Scientist: The target is a bacterial PemK/MazF family toxin from a type II toxin-antitoxin system: MRRGEVWWAELPQPAGRRPVVLLSRDAAYKVRTSVTVGLITRTMRAIPVEAPLSTKDGMSQQCVANLDDILTIPKTRLVERITTLSSQKMSAIGKAIFFALDLKP

The starting design is a 75-residue minibinder: GAEERLRRYREFMDYLSALIEILEDVGSEAFRELVRLFMELKKADPKSEEFRELRRRIREAILKVIAELERRRAQ

A model of the two together, with the target as the first chain:
């Protein structure tokens, strides 16, 4: 597991089985039981906290990483790796994270 | 309460750490300043004026790094 990988995750209802992008630093996956992930959804609102993803990124369809919807989940919830995002796409995710940080109190 | 405030602090610090690693830049003065400020932020009391000032300076440093990376990738 590394930052920038996209995995299928088994999340509690109502979310259920969802793709997530790994956000925790690489060292954390060796020592922590939980990891921080960004939720990926098909609902696209075209807002700054969303980073668009597509089949060019290795996704099955067009979707977004929603960086306003970050979760800390047990590593055991990660089922299957889907893809690994490019550095360009991780930059877009970084900008979305920046906007999410700016909106917090 | 206190438990919710701790969770939000940890999420914020995890977000910021993730962003800093995504913004990787070798030799940039703005990036070195960002890392320095983050180290100071980890020591500061989250309720303090020092913490709020460090957040402001970190925001400015992030914007400079983002702008620099976008210039490099446009070339």
């Amino acid at each position: 597991m590394r930052r920038g990988e996209v995995w299928w995750a088994e999340l509690p209802q109502p979310a259920g089985r969802r793709p997530v992008v790994l956000l925790s630093r690489d060292a954390a996956y060796k020592v922590r039981t939980s990891v921080t992930v960004g939720l990926i959804t098909r609902t696209m609102r075209a807002i700054p906290v969303e980073a668009p993803l597509s089949t060019k990124d290795g996704m099955s369809q067009q979707c977004v990483a929603n960086l306003d919807d970050i979760l800390t989940i047990p590593k055991t919830r990660l089922v299957e790796r889907i893809t690994t995002l490019s550095s360009q796409k991780m930059s877009a995710i970084g900008k979305a994270i920046f906007f999410a940080l700016d909106l917090k109190p | 309460g206190a438990e919710e405030r701790l969770r939000r602090y940890r999420e914020f610090m995890d977000y910021l750490s993730a962003l800093i690693e995504i913004l990787e830049d070798v030799g940039s003065e703005a990036f070195r300043e960002l890392v320095r400020l983050f180290m100071e932020l980890k020591k500061a009391d989250p309720k303090s004026e020092e913490f709020r000032e460090l957040r402001r300076r970190i925001r400015e440093a992030i914007l400079k790094v983002i702008a620099e990376l976008e210039r490099r990738r446009a070339q």

Where do they meet?

Colleague: Binder helices 1 and 3 cover a hydrophobic patch that includes target L23, I70, I97, F98 and L101, bordered by charged residues such as R3, R25 and K95. All the structures and outcomes here are computed, with no experimental check.

Scientist: The start is our first reference. Binder A18, in helix 1, rests against target L23. What does A18D do?

Colleague: Predicted affinity is far lower. No reliable pose emerges, but a charge probably sits poorly against that leucine.

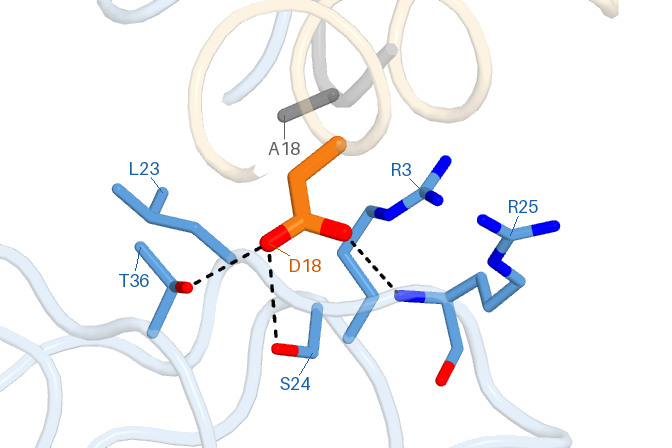
A18D near target L23, S24 and T36, with the old side chain gray, the new one orange and target residues blue. These views use one predicted model apiece and draw its polar contacts as dashes; the text follows the consensus of the predictions, so the two can differ.

Scientist: And A18W, putting a large aromatic at that contact with target L23?

Colleague: It ranks far worse, with no dependable placement. Since a hydrophobic replacement also loses, I suspect space is tight.

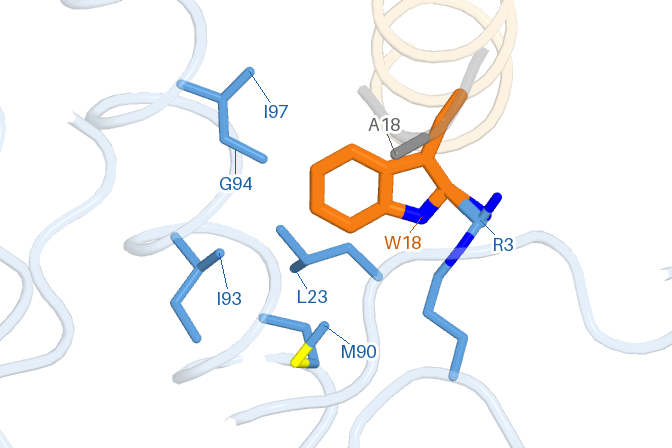
A18W with target L23, M90, I93 and I97.

Scientist: Binder E21 touches target R3 and R25, forming a salt bridge with R3, while E70 in helix 3 pairs with target K95. What about E21D+E70D?

Colleague: Predicted binding is much weaker, and the pose is uncertain. A shorter acid might miss its partner, but either change could be responsible.

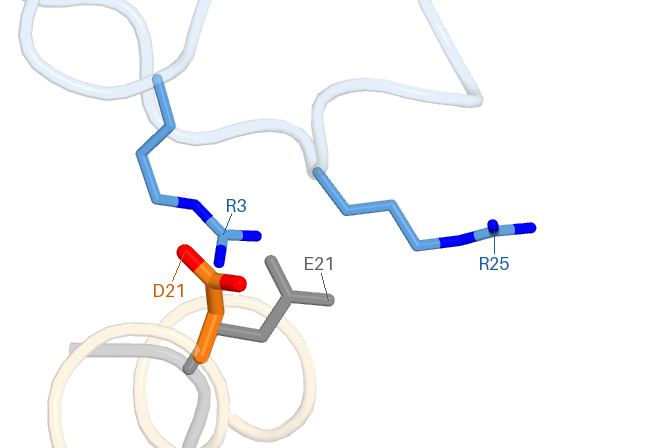
E21D overlaid on the earlier design's pose, beside target R3 and R25.

Scientist: What if E21R alone replaces the glutamate by those two target arginines?

Colleague: That is predicted to be deleterious. The geometry is unresolved, though repulsion between positive charges is a plausible cause.

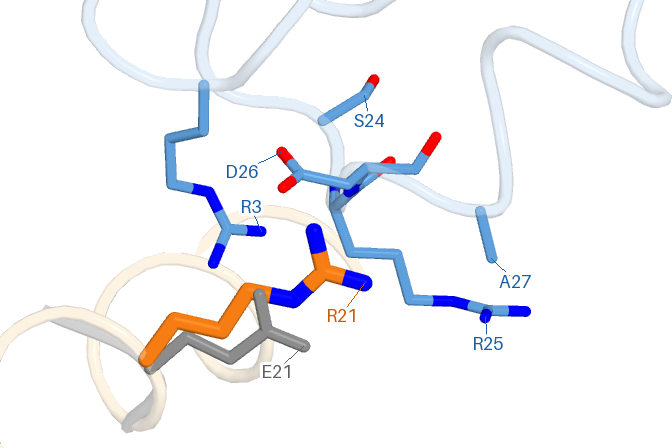
E21R placed on the earlier pose, near target R3, S24 and R25.

Scientist: E21H+R55V changes that same glutamate along with binder R55, which hydrogen bonds from helix 3 to the backbone of target P105. How does it fare?

Colleague: The design ranks worse and has no trustworthy pose. Losing either the salt bridge or the hydrogen bond could account for it.

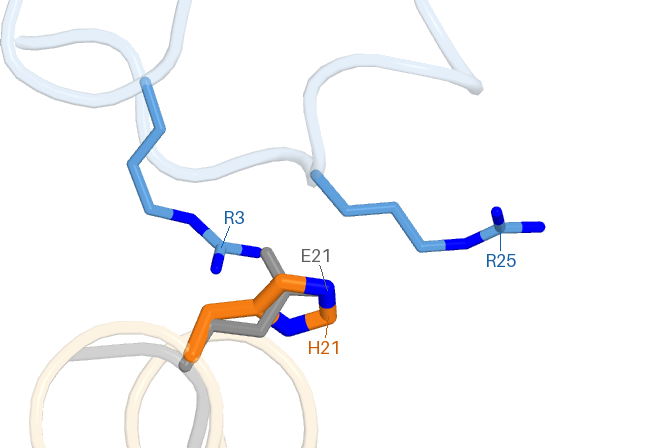
E21H superimposed on the earlier pose, with target R3 and R25.

Scientist: Binder L19, in helix 1, lies against target G94 and F98. What happens with L19I?

Colleague: The modelled interaction gets weaker. Its contacts can't be read reliably, but isoleucine branches nearer the backbone and may fit less well against the target helix.

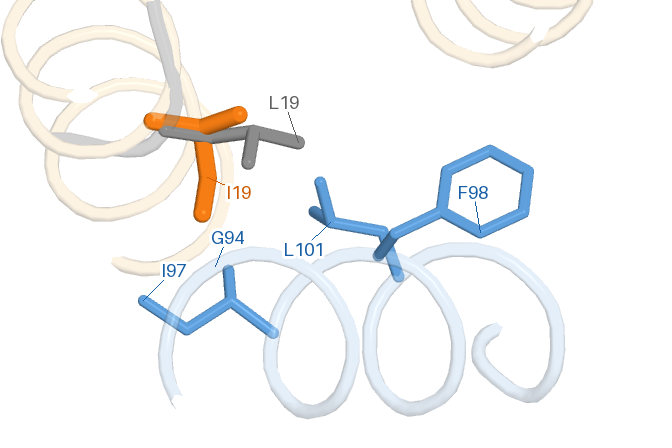
L19I laid onto the earlier pose, facing target G94, I97 and F98.

Scientist: Binder L16 only grazes target L101, and R55 has that bond to target P105. How about L16V+R55E?

Colleague: Predicted affinity is lower, without a settled pose. I can't separate the smaller hydrophobic side chain from the charge reversal.

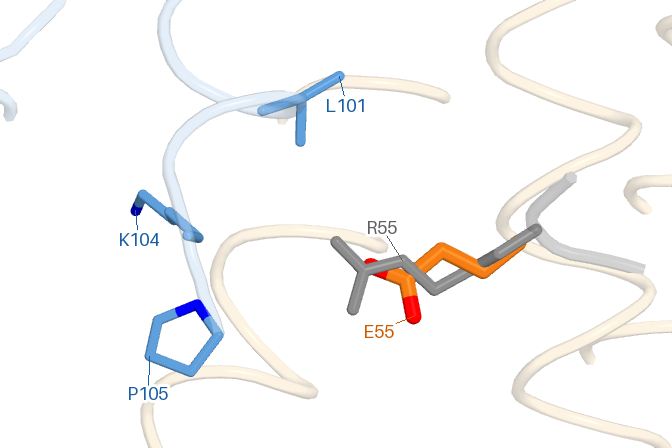
R55E overlaid on the earlier pose, near target L101, K104 and P105.

Scientist: Binder I62, in helix 3, leans on target F98. What does I62G give?

Colleague: Weaker predicted binding, and no clear placement. Glycine leaves no side chain to cover the ring and may also loosen the binder's helix.

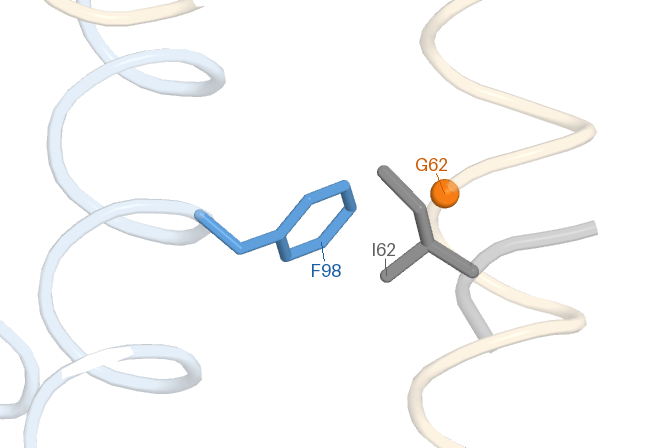
I62G beside target F98.

Scientist: And L16T by itself, at the light contact with target L101?

Colleague: It ranks worse. The pose is uncertain, and so slight a contact hardly explains the loss. Leucine may help support the binder's own fold.

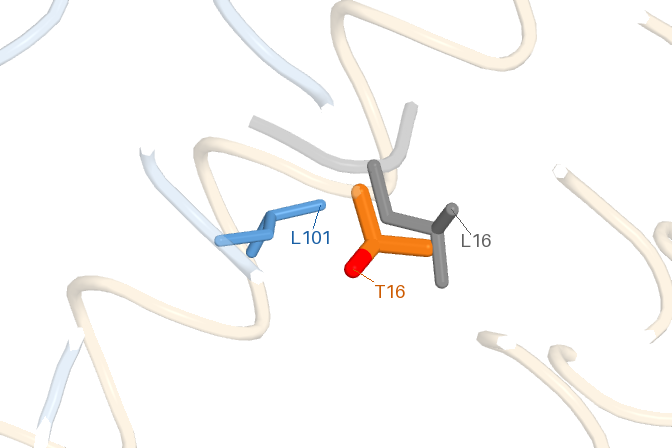
L16T next to target L101.

Scientist: Binder F12, in helix 1, also meets target L101. What comes of F12V+E21R, which again replaces the acid by target R3 and R25?

Colleague: The pair is predicted to be deleterious, with no reliable arrangement. E21R already loses alone, so this says little about F12V.

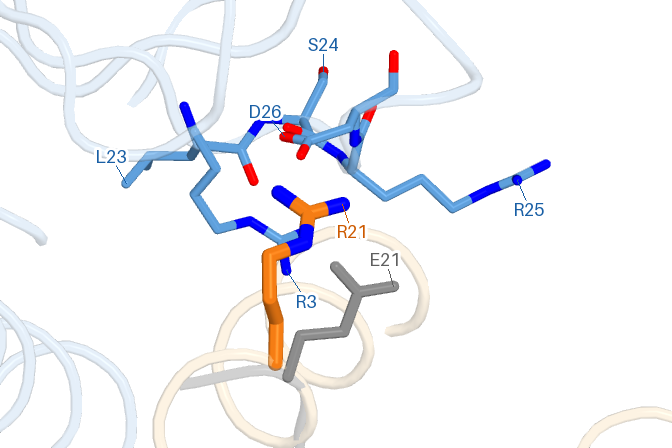
E21R set on the earlier pose, among target R3, L23, S24 and R25.

Scientist: How does A18Q do, in place of the alanine against target L23?

Colleague: Predicted affinity is lower, though less severely than with aspartate or tryptophan. There is no firm pose, but all three results suggest this spot needs a small side chain.

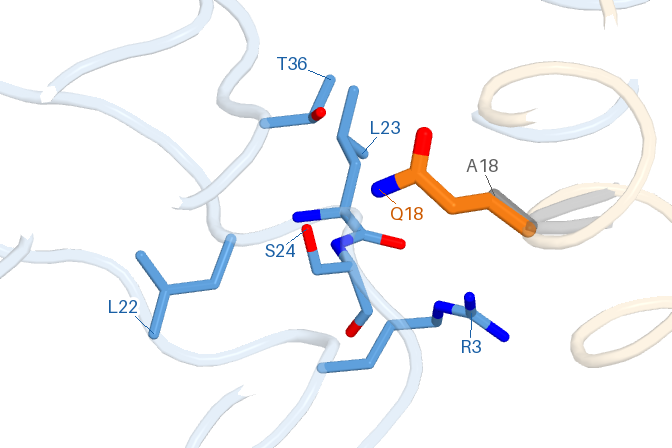
A18Q superimposed on the earlier pose, near target L23, S24 and T36.

Scientist: Binder D14, in helix 1, forms a salt bridge with target R32 and a hydrogen bond with T36. Binder R73, in helix 3, hydrogen bonds to target S91. What about D14L+R73L?

Colleague: The modelled interaction gets much stronger, and this becomes the reference. L14 packs against target I70, and L73 against target S87. Binder Y15 also gains a hydrogen bond to the backbone of target I70, and binder E70 settles against target K95. Nonpolar packing may suit these spots better than polar groups that must shed water, though neither leucine can be credited alone.

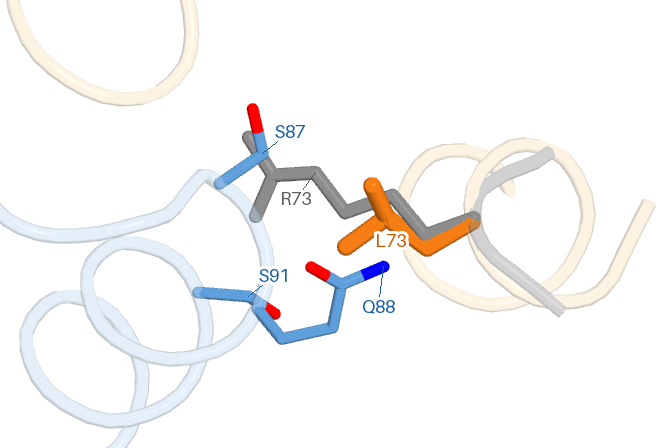
R73L with target S87, Q88 and S91, the old binder laid onto the new pose.

Scientist: Binder Y15 now hydrogen bonds to the backbone of target D68 and I70 and also touches A100 and K104. Binder E24 just brushes target R3 and R25. What does Y15M+E24Y do?

Colleague: It ranks worse than the new reference. M15 contacts target I70, A100, L101 and K104 without those hydrogen bonds, while Y24 still hardly reaches the arginines. Binder L19 gains target L101, and binder R8 loses target P105. The missing polar anchor at 15 is a possible cause, but E24Y may contribute.

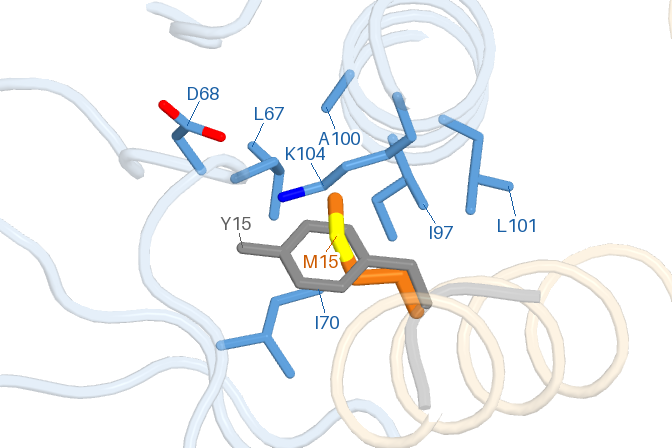
Y15M among target D68, I70, A100, L101 and K104.

Scientist: Y15K+D25P replaces the same tyrosine, plus the helix 1 aspartate that pairs with target R3. How does it compare?

Colleague: Predicted affinity is higher, so both changes join the reference. K15 forms a salt bridge with target D68 and lies along I70, A100 and L101, while P25 rests on target R3. Binder F12 and R55 pick up target L103, and R55 bonds to the backbone of target D102. Meanwhile, binder R8 and E11 lose target P105 and K104, respectively. Lysine plausibly suits this spot by combining a nonpolar stem with a charged tip, although the proline's share is unknown.

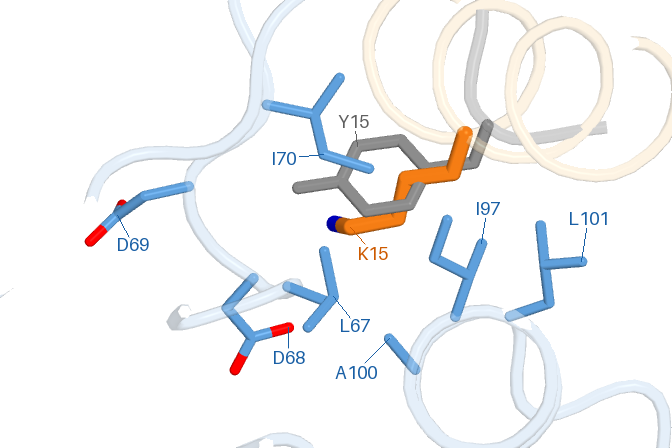
Y15K with target D68, I70, A100 and L101.

Scientist: Here binder L14 touches target I70 and L71, and R55 holds target D102 and L103. What about L14F+R55D?

Colleague: Predicted binding is far weaker, and no convincing pose remains. The ring could crowd the target strand, or the new acid could be repelled by target D102. The pair doesn't tell us which.

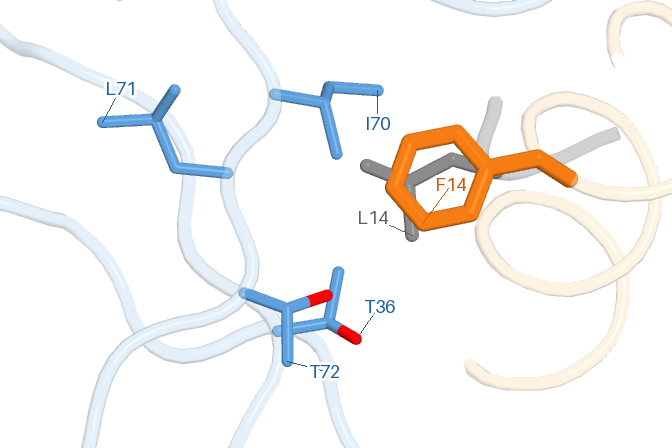
L14F beside target T36, I70, L71 and T72.

Scientist: Binder E21 now lies against target S24 and R25, hydrogen bonding to the backbone of R25 and, through its own backbone, to target R3. What does E21D do alone?

Colleague: It is predicted to be beneficial and enters the reference. D21 keeps those contacts and adds a salt bridge with target R25, so the shorter acid seems better placed. The earlier loss with E21D+E70D may therefore reflect E70D, or the different surrounding sequence.

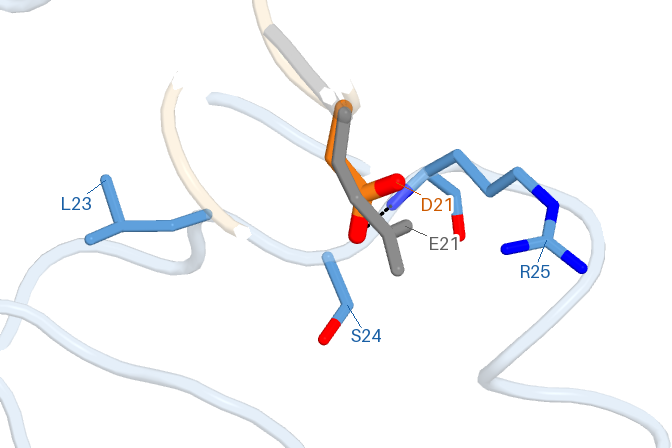
E21D with target L23, S24 and R25.

Scientist: In this reference, binder E24 forms a salt bridge with target R3. What follows from E24A?

Colleague: The modelled interaction gets weaker. A24 makes no lasting target contact, binder D21 loses its packing against target S24, and binder P25 slips off target R3. The salt bridge probably steadies this whole end of helix 1.

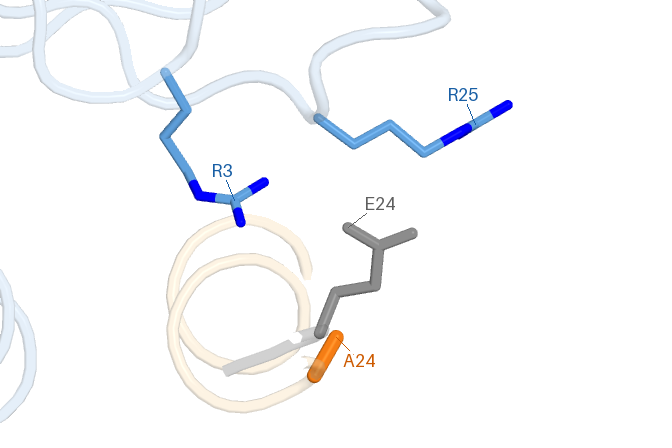
E24A near target R3 and R25.

Scientist: Binder I22, in helix 1, sits against target M90 and G94. Binder R59, in helix 3, touches target F98 and L103 and bonds to the latter's backbone. And I22V+R59G?

Colleague: Together they are predicted to be neutral, so the reference stays. V22 meets target L23 and M90, G59 only skims its old partners, and binder L14 loses a contact with target T36. Either both positions have some tolerance, or the effects offset each other.

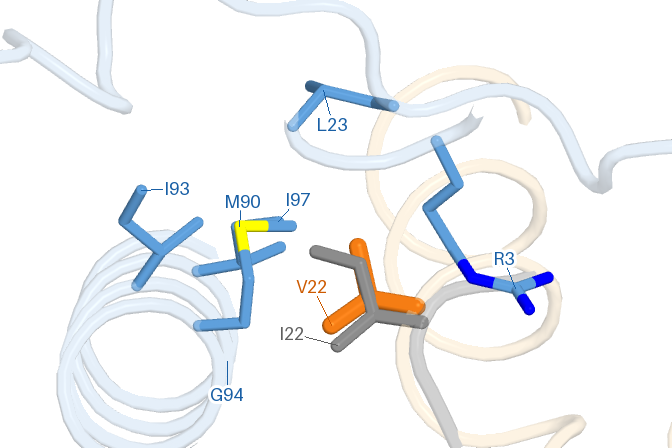
I22V among target L23, M90 and G94.

Scientist: Binder L19 covers target G94, I97 and F98, next to I22 on target M90 and G94. How does L19T+I22N rank?

Colleague: Far worse, with no dependable pose. Polar side chains probably match this hydrophobic face poorly, though their separate costs are unknown.

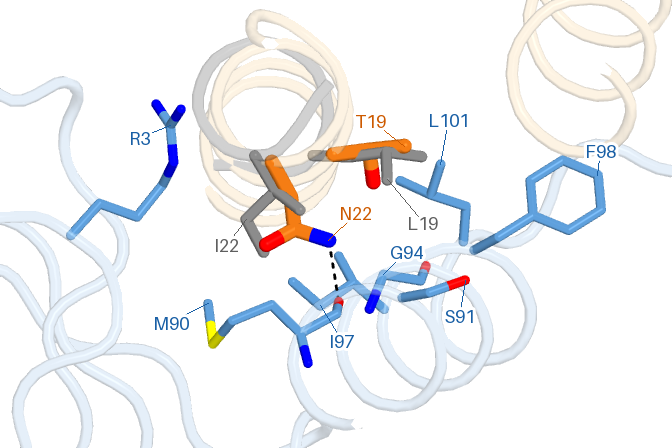
L19T+I22N facing target M90, G94, I97 and F98.

Scientist: Which design is best overall?

Colleague: The one carrying D14L+Y15K+E21D+D25P+R73L. It ranks far better than the start, and its interface is predicted with confidence. Its sequence is: GAEERLRRYREFMLKLSALIDILEPVGSEAFRELVRLFMELKKADPKSEEFRELRRRIREAILKVIAELERRLAQ

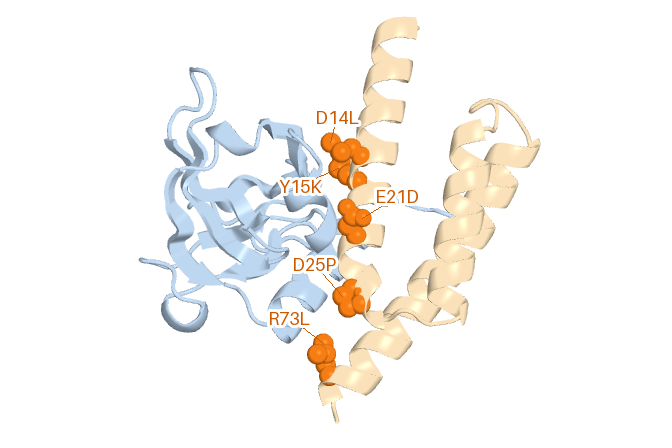
The whole final complex, with the target pale blue, the binder pale orange and side chains that differ from the start as orange spheres.

Scientist: So what does this target want from a binder?

Colleague: The predictions favor a closely fitted hydrophobic center. In helix 1, that means a small alanine at 18 against target L23, leucine at 19 over target G94, I97 and F98, and a nonpolar residue at 22 by target M90. Binder F12 and L16 cover target L101, while I62 and its helix 3 neighbors surround target F98. Leucines at binder 14 and 73, favored as a pair, extend the packing to target I70 and S87.

Around that center, they favor complementary charges: binder D21 for target R25, E24 for target R3, E70 for target K95, and K15, supported only together with P25, for target D68. They argue against bulk or charge at binder 18, a positive charge at 21, isoleucine at 19, threonine at 16, polar residues at 19 and 22 together, and stripping the side chain from 24 or 62. Every design replacing binder R55 also ranks worse, though always alongside another change.